The binder covered a mostly helical face of a tetratricopeptide repeat protein from Actinomycetota. Leucine, alanine and methionine side chains formed a nonpolar patch in the middle of this face, bordered by charged residues and short loops.

Target sequence: MYEWYTRGLELLRSGSASAALQLLIRAADAEPGSHSIREALGRAQFGARLFGEAAESFRGIVEEEPAEDYARFGLGLALSRMGDLEGAVEHLALAAAMRPDNQDYTRALRHARATLESRRRPTPDAEERDEGQ

Starting binder sequence: MEEDLDELLDELFEILEEGKANPEEYQSFLRELGRRAGEFDRELRNIPDPEERRRQLRRFFRKMRRLARRRFLR

The two are predicted to dock like this:
């Protein structure tokens, strides 16, 4: 179990998300309550483009530990990739509020807000004004 | 929601950058914020209307901004 976890993290750092996923699934099966393993699993699922699975892994963490800002950030990113921009903004806004000094969180929030607003607002006619960031 | 959230983030960033909170007070506020966010996240799941969810988010951020101002006085 510990070897699967540490090797999975190494593979994630080297960009081998699919290989990391196989090891981290085994680690998570061995210790399903470990938030560290579940976070790594969510990261591997995200890198392997399994965004629904990544969202569920991160959601499981935030349901048990609502103050886990990184897991909430990961959940928001996964939801954004699934096209659930309203859910993404909700979770990214909460993560950014928890860590306003984290530029990755505020940047992700900004992008999700801009995309959501452009989809929901009627597009101005020919006289476009720069509303973007 | 954009104005209320932006004002909260700006104020929290200023509190951090200007050293207006000792580290323990700031960590205590972050734990309170995280706890309230978790409770609020559960409430949002029971609100299917996206406009109502946005309204509740704006209220949440206004409330957190007021709390931060009272605790850190700026």

All structures here were computed rather than measured, and every reported effect rests on how a structure prediction model rated the interface. Each variant was built on the best design so far, called the template, and compared with it. The starting binder, with three helices, was the first template.

The first variant was Leu9Trp + Leu44Tyr + Arg45Lys + Arg53Gln. Binder Leu9 had rested on target Ala96 and Leu44 on target Glu90, while Arg45 and Arg53 had formed salt bridges with target Glu63 and Glu90, respectively. The variant was predicted to bind more weakly, and it could not be placed on the target with confidence. Added bulk or a lost charge pair may have been responsible, but the edits could not be judged separately.

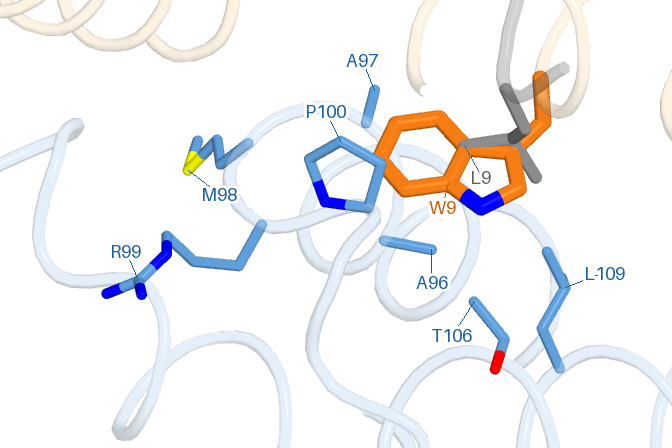
Leu9Trp overlaid on the template's pose near target Ala96, Pro100 and Leu109, with the old side chain gray, the new one orange and target residues blue. These views use one predicted model apiece and draw its polar contacts as dashes; the description keeps to bonds found in a majority of the models.

Tyr26Val changed a residue in the binder's second helix that had only grazed target Pro100. Much weaker binding was predicted, with no reliable placement. So light a contact did not explain the loss. The tyrosine may have supported the binder's own fold, and valine, which branches close to the backbone, is also a modest helix former.

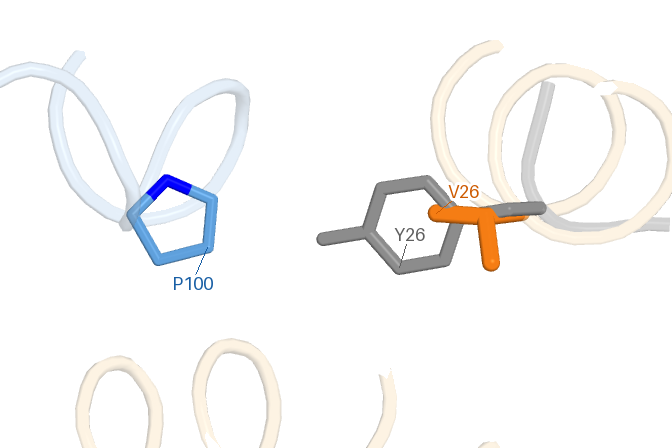
Tyr26Val overlaid on the template's pose beside target Pro100.

Arg45Tyr replaced the binder arginine that had lain against target Glu63 and paired with its charge, while also sitting near the positive target Arg59. This variant was predicted to bind more weakly, and its position was uncertain. A neutral ring cannot form the salt bridge, which perhaps mattered more than relief from the nearby positive charge.

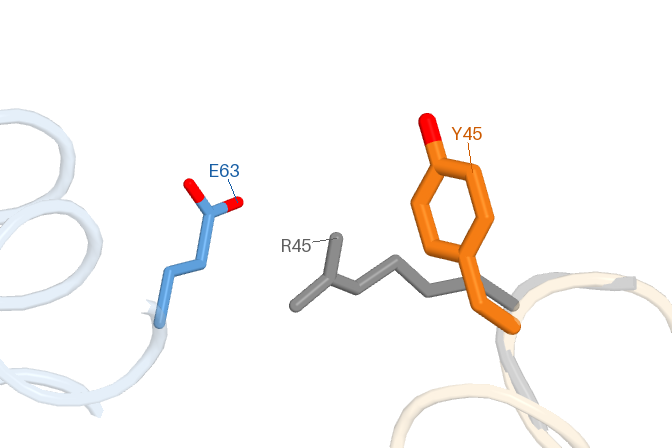
Arg45Tyr overlaid on the template's pose beside target Glu63.

Arg53Ala shortened the residue in the binder's third helix that had formed a salt bridge with target Glu90. The prediction was for much weaker binding, without a dependable pose. Alanine has neither the reach nor a polar group to meet the glutamate, so Glu90 probably lost a useful partner.

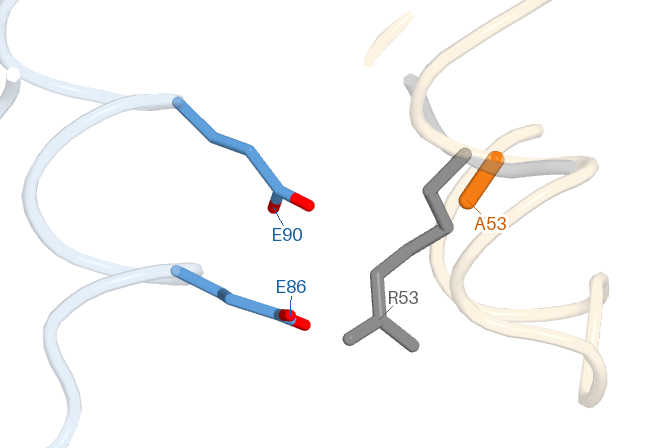
Arg53Ala overlaid on the template's pose near target Glu86 and Glu90.

Ala37Arg put a long, charged side chain where a binder methyl group had touched target Leu94. It was predicted to bind more weakly, and no trustworthy arrangement of the complex emerged. The likely reason was that the helix lay close to the nonpolar patch here, leaving little room for arginine and no easy way to bury its charge.

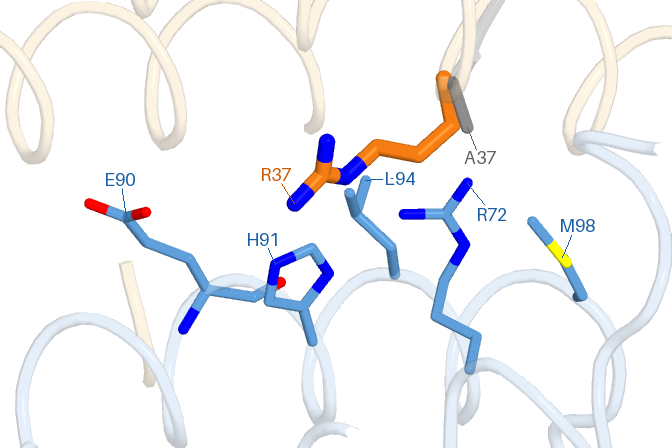
Ala37Arg overlaid on the template's pose among target Arg72, Glu90, His91, Leu94 and Met98.

Phe61Met exchanged a binder ring that had covered target Ala93 and Leu94 for a flexible chain. Predicted binding was weaker, and the docking was uncertain. Methionine is also nonpolar, so the loss may have come from shape, with the broad ring fitting this part of the starting interface better.

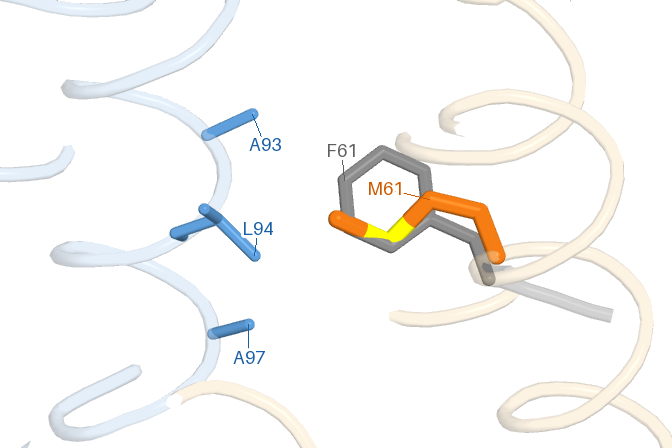
Phe61Met beside target Ala93, Leu94 and Ala97.

Arg54Asp reversed the charge of a binder residue that had paired with target Glu86 while lying against the like-charged target Arg120. The variant was predicted to bind about as tightly as the template. Asp54 kept no consistent contact with the target. Elsewhere, binder Glu2 gained a salt bridge to target Arg113, and binder Asp41 lost its bridge to target Arg72. Attraction and repulsion at the old arginine may have roughly cancelled. The template was kept.

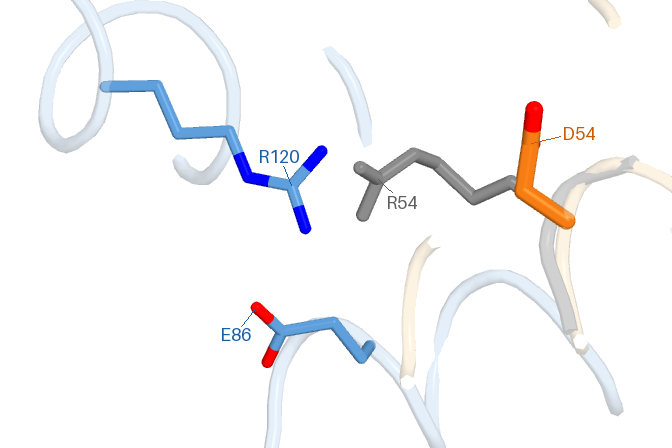
Arg54Asp near target Glu86 and Arg120.

Tyr26Trp + Gly38Leu + Arg54Asp + Phe61Ile combined that reversal with other changes. Binder Tyr26 had brushed target Pro100, Gly38 had brushed Pro66 and Arg72, Arg54 had sat between Glu86 and Arg120, and Phe61 had covered Ala93 and Leu94. This combination was predicted to bind much more weakly and had no reliable pose. Since Arg54Asp alone had been neutral, suspicion fell on the other edits, though none could be singled out.

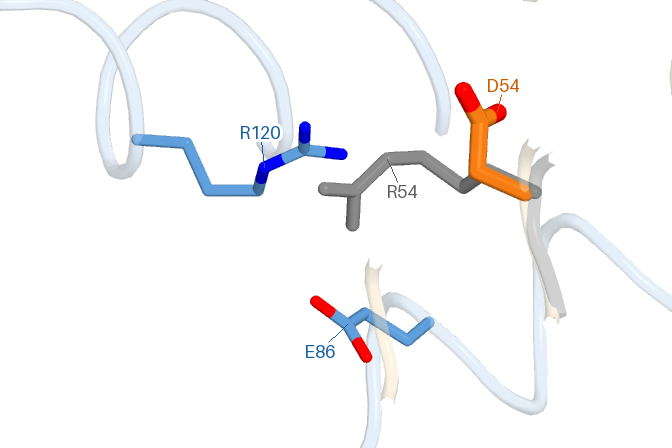
Arg54Asp, one of this variant's edits, overlaid on the template's pose near target Glu86 and Arg120.

Arg53Tyr placed an aromatic ring at the binder position that had paired with target Glu90. Weaker binding was predicted, and the placement was again doubtful. Tyrosine can donate a hydrogen bond, but its bulk and rigidity may have kept it from serving the glutamate as arginine had.

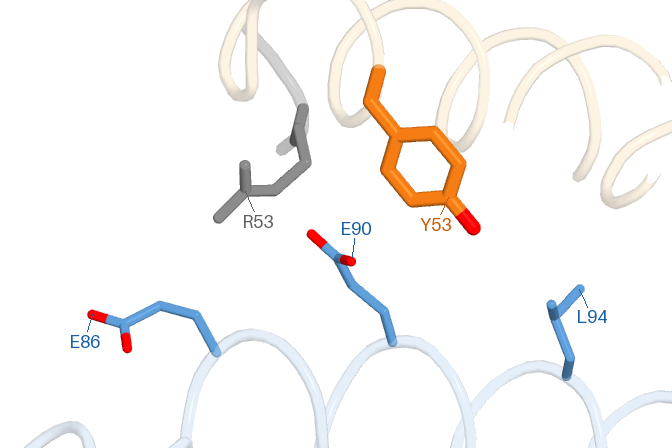
Arg53Tyr near target Glu86, Glu90 and Leu94.

Leu30Arg introduced a charge in the binder's second helix, where leucine had leaned on target Met98. The variant was predicted to bind much more tightly. Arg30 formed a hydrogen bond to the backbone of Met98, despite lying near the positive target Arg99, and binder Arg45 no longer sat close to target Arg59. Met98 ends a target helix, where backbone carbonyls tend to be exposed, so a long hydrogen bond donor plausibly suited the spot better than leucine. This variant became the template.

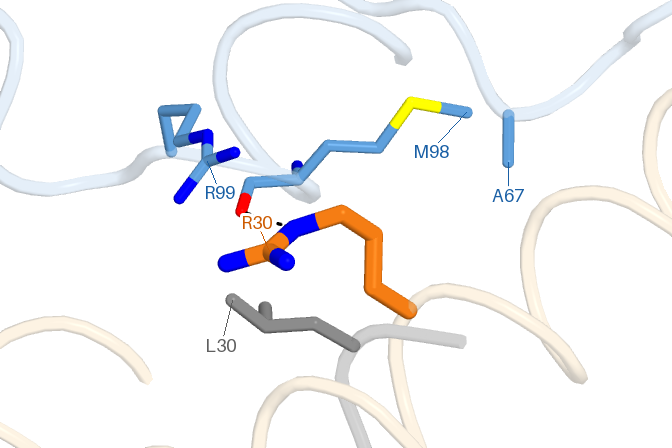
Leu30Arg near target Ala67, Met98 and Arg99.

Leu33Phe enlarged a binder residue that had rested on target Ala97 and Met98. It was predicted to bind more weakly than the new template. The ring kept those contacts and reached target Leu94 as well, so the contacts alone did not explain the loss. It may have fitted awkwardly among its neighbours in this pose.

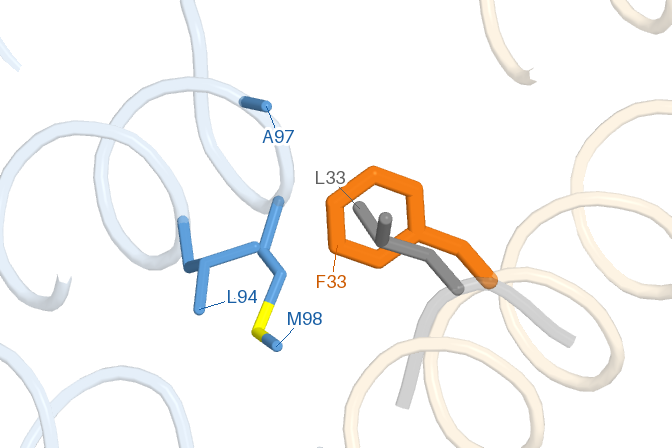
Leu33Phe against target Leu94, Ala97 and Met98.

The next variant was Phe13Ala + Leu33Phe + Gly38Asn + Asp41Leu. Binder Phe13 had lain on target Pro100, Leu33 on Ala97 and Met98, Gly38 had just reached Pro66, and Asp41 had formed a salt bridge with Arg72. Much tighter binding was predicted, and the binder shifted on the target.

Ala13 still touched Pro100, and Phe33 covered Leu94, Ala97 and Met98. Asn38 formed hydrogen bonds to target Arg72 and the backbone of Val62, while Leu41 settled against target His91 and Leu94. Binder Arg30 gained a salt bridge to target Asp69, and Leu44 gained contact with Glu90. Wider nonpolar coverage and new polar links at its edge probably worked together, and the shift may have accommodated the ring that had been unfavourable alone. No single edit could take the credit, and all four were carried forward in the new template.

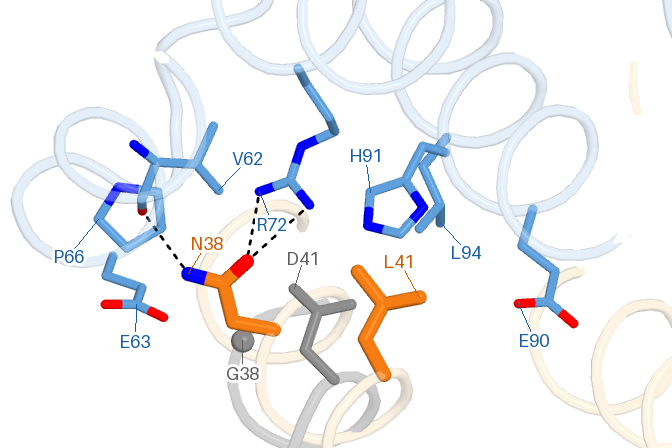
Asp41Leu and Gly38Asn near target Val62, Arg72, His91 and Leu94.

Ala13Trp + Arg30Gln + Arg54Glu + Phe61Leu followed. Binder Ala13 had touched target Pro100, and Arg30 had bonded to Asp69 and the Ala67 backbone, near Arg99. Arg54 had sat between Glu86 and Arg120, and Phe61 had covered Ala93, Leu94 and Ala97. Predicted binding was essentially unchanged.

Trp13 lay on target Pro100 and Asp101, Gln30 bonded to the Met98 backbone, Glu54 paired with Arg120, and Leu61 only skimmed Leu94 and Ala97. The binder's first helix gained contacts through Leu9, Leu12 and Leu16, while Phe33 lost touch with target Leu94 and Leu57 with target Glu90. Gains and losses may have offset each other, and the template stayed.

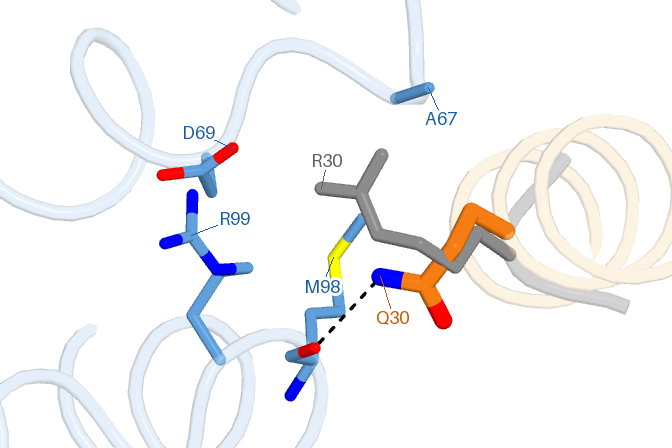
Arg30Gln near target Ala67, Asp69, Met98 and Arg99.

Pro50Ala altered a residue at the start of the binder's third helix that had touched target Glu86. The variant was predicted to bind about as well as the template and was not adopted. Alanine kept the contact, which suggested that the proline ring was not essential.

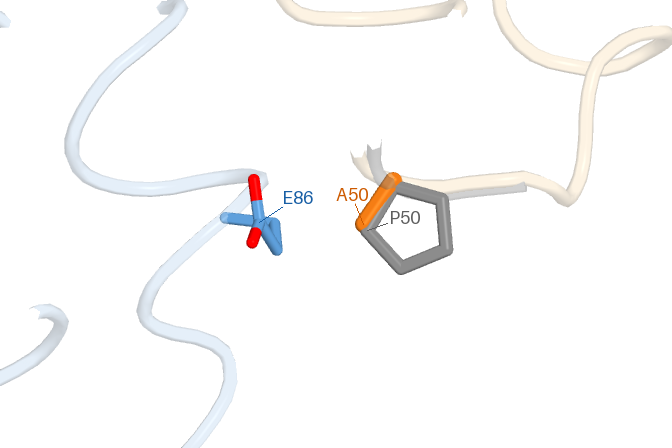
Pro50Ala beside target Glu86.

Arg53His replaced the binder's salt bridge partner for target Glu90 with a compact polar ring. There was little change in predicted binding, so arginine stayed. His53 lay against Glu90 and formed a hydrogen bond to it. Binder Arg54 lost its bridge to target Glu86, and binder Arg45 came near target Arg59. A well-placed neutral donor could apparently serve here, although this template also differed from the one on which alanine and tyrosine had been tried.

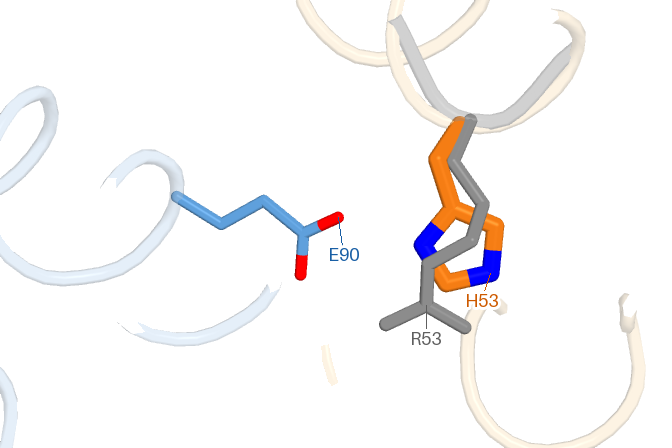
Arg53His beside target Glu90.

Phe33Tyr added a hydroxyl to the binder ring covering target Leu94, Ala97 and Met98. Binding was predicted to be much the same, and the template was retained. Tyr33 stayed on Leu94 and Met98 and bonded to the Leu94 backbone, but no longer rested on Ala97. The hydrogen bond may have just repaid the cost of bringing a polar group onto the patch.

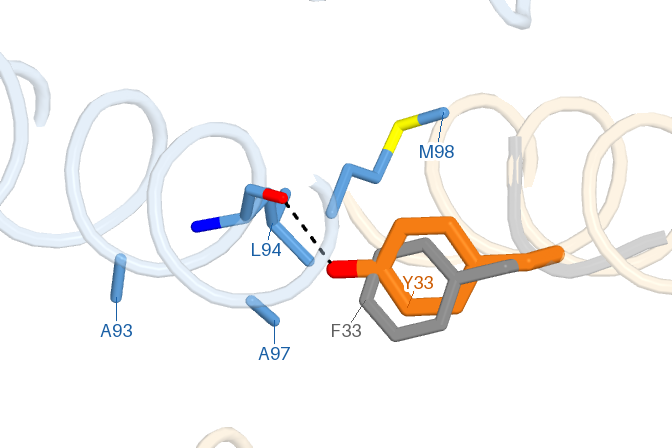
Phe33Tyr near target Ala93, Leu94, Ala97 and Met98.

Arg31Asp reversed the charge of a binder residue that had made only glancing contact with target Ala67. The variant was predicted to bind much more weakly. Asp31 had no lasting target contact, and binder Arg54 no longer lay against target Arg120. These small changes did not account for the loss, though a negative charge may have been unwelcome facing the region around target Asp69.

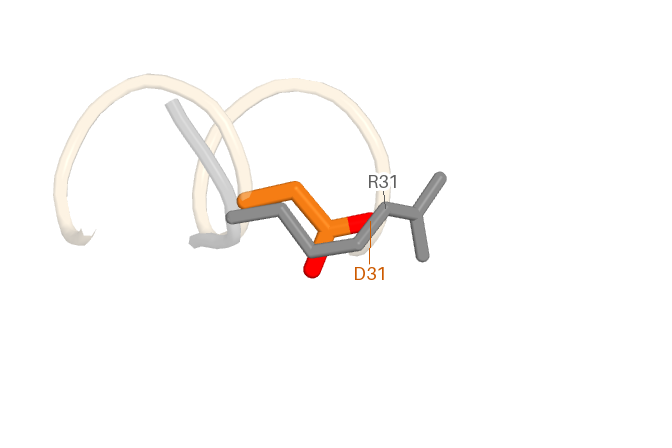
Arg31Asp, with the old binder overlaid on the new pose and no target residue close enough to be drawn.

Leu44Tyr, now on its own, enlarged the binder residue resting on target Glu90. Weaker binding was predicted. Tyr44 made no stable contact with the target, which suggested that the longer, stiffer side chain could not use the space leucine had filled.

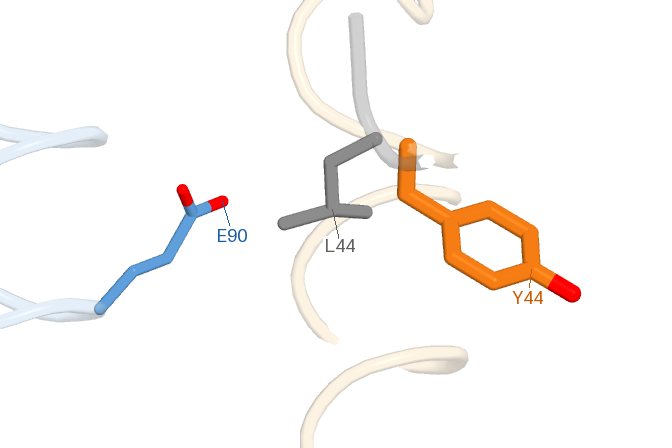
Leu44Tyr near target Glu90.

The best design overall carried Phe13Ala + Leu30Arg + Leu33Phe + Gly38Asn + Asp41Leu. It was predicted to bind much more tightly than the starting binder, and its interface was modelled with confidence.

Final binder sequence: MEEDLDELLDELAEILEEGKANPEEYQSFRREFGRRANEFLRELRNIPDPEERRRQLRRFFRKMRRLARRRFLR

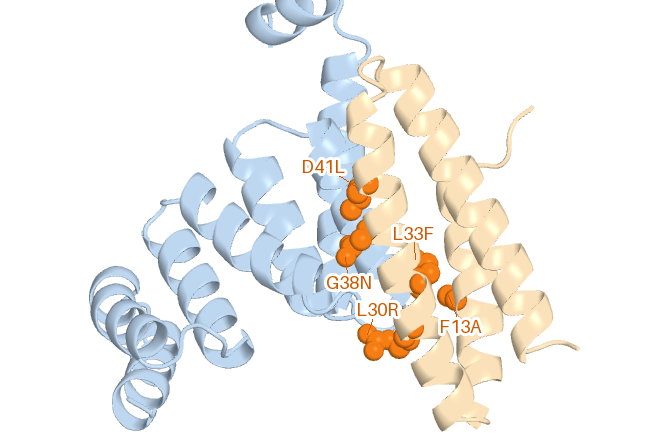
The whole final complex, with the target pale blue, the binder pale orange and side chains that differ from the start shown as orange spheres.

The predictions favoured a binder that covered target Ala93, Leu94, Ala97 and Met98 with closely fitted nonpolar side chains. That meant a small residue at binder position 37, leucines at 41 and 44, and phenylalanines at 60 and 61. Phenylalanine or tyrosine suited position 33 in the shifted pose, although phenylalanine had been unfavourable without its accompanying edits.

Around that patch, the predictions favoured polar partners: a long donor such as arginine at binder position 30 for target Asp69 and the nearby backbone, and arginine or histidine at 53 for target Glu90. Asn38, which met target Val62 and Arg72, belonged to the favoured combination but was not tested alone. Binder Asp4 and Asp6 paired with target Arg113, Lys20 with Asp101 and Glu51 with Arg120, though these positions were never varied. Positions 50 and 54 tolerated the changes tried singly.

The predictions argued against arginine at binder position 37, tyrosine at 44, 45 or 53, alanine at 53 and methionine at 61. They also argued for keeping binder Tyr26 and Arg31, since replacing either was predicted to weaken binding greatly even though both had hardly met the target.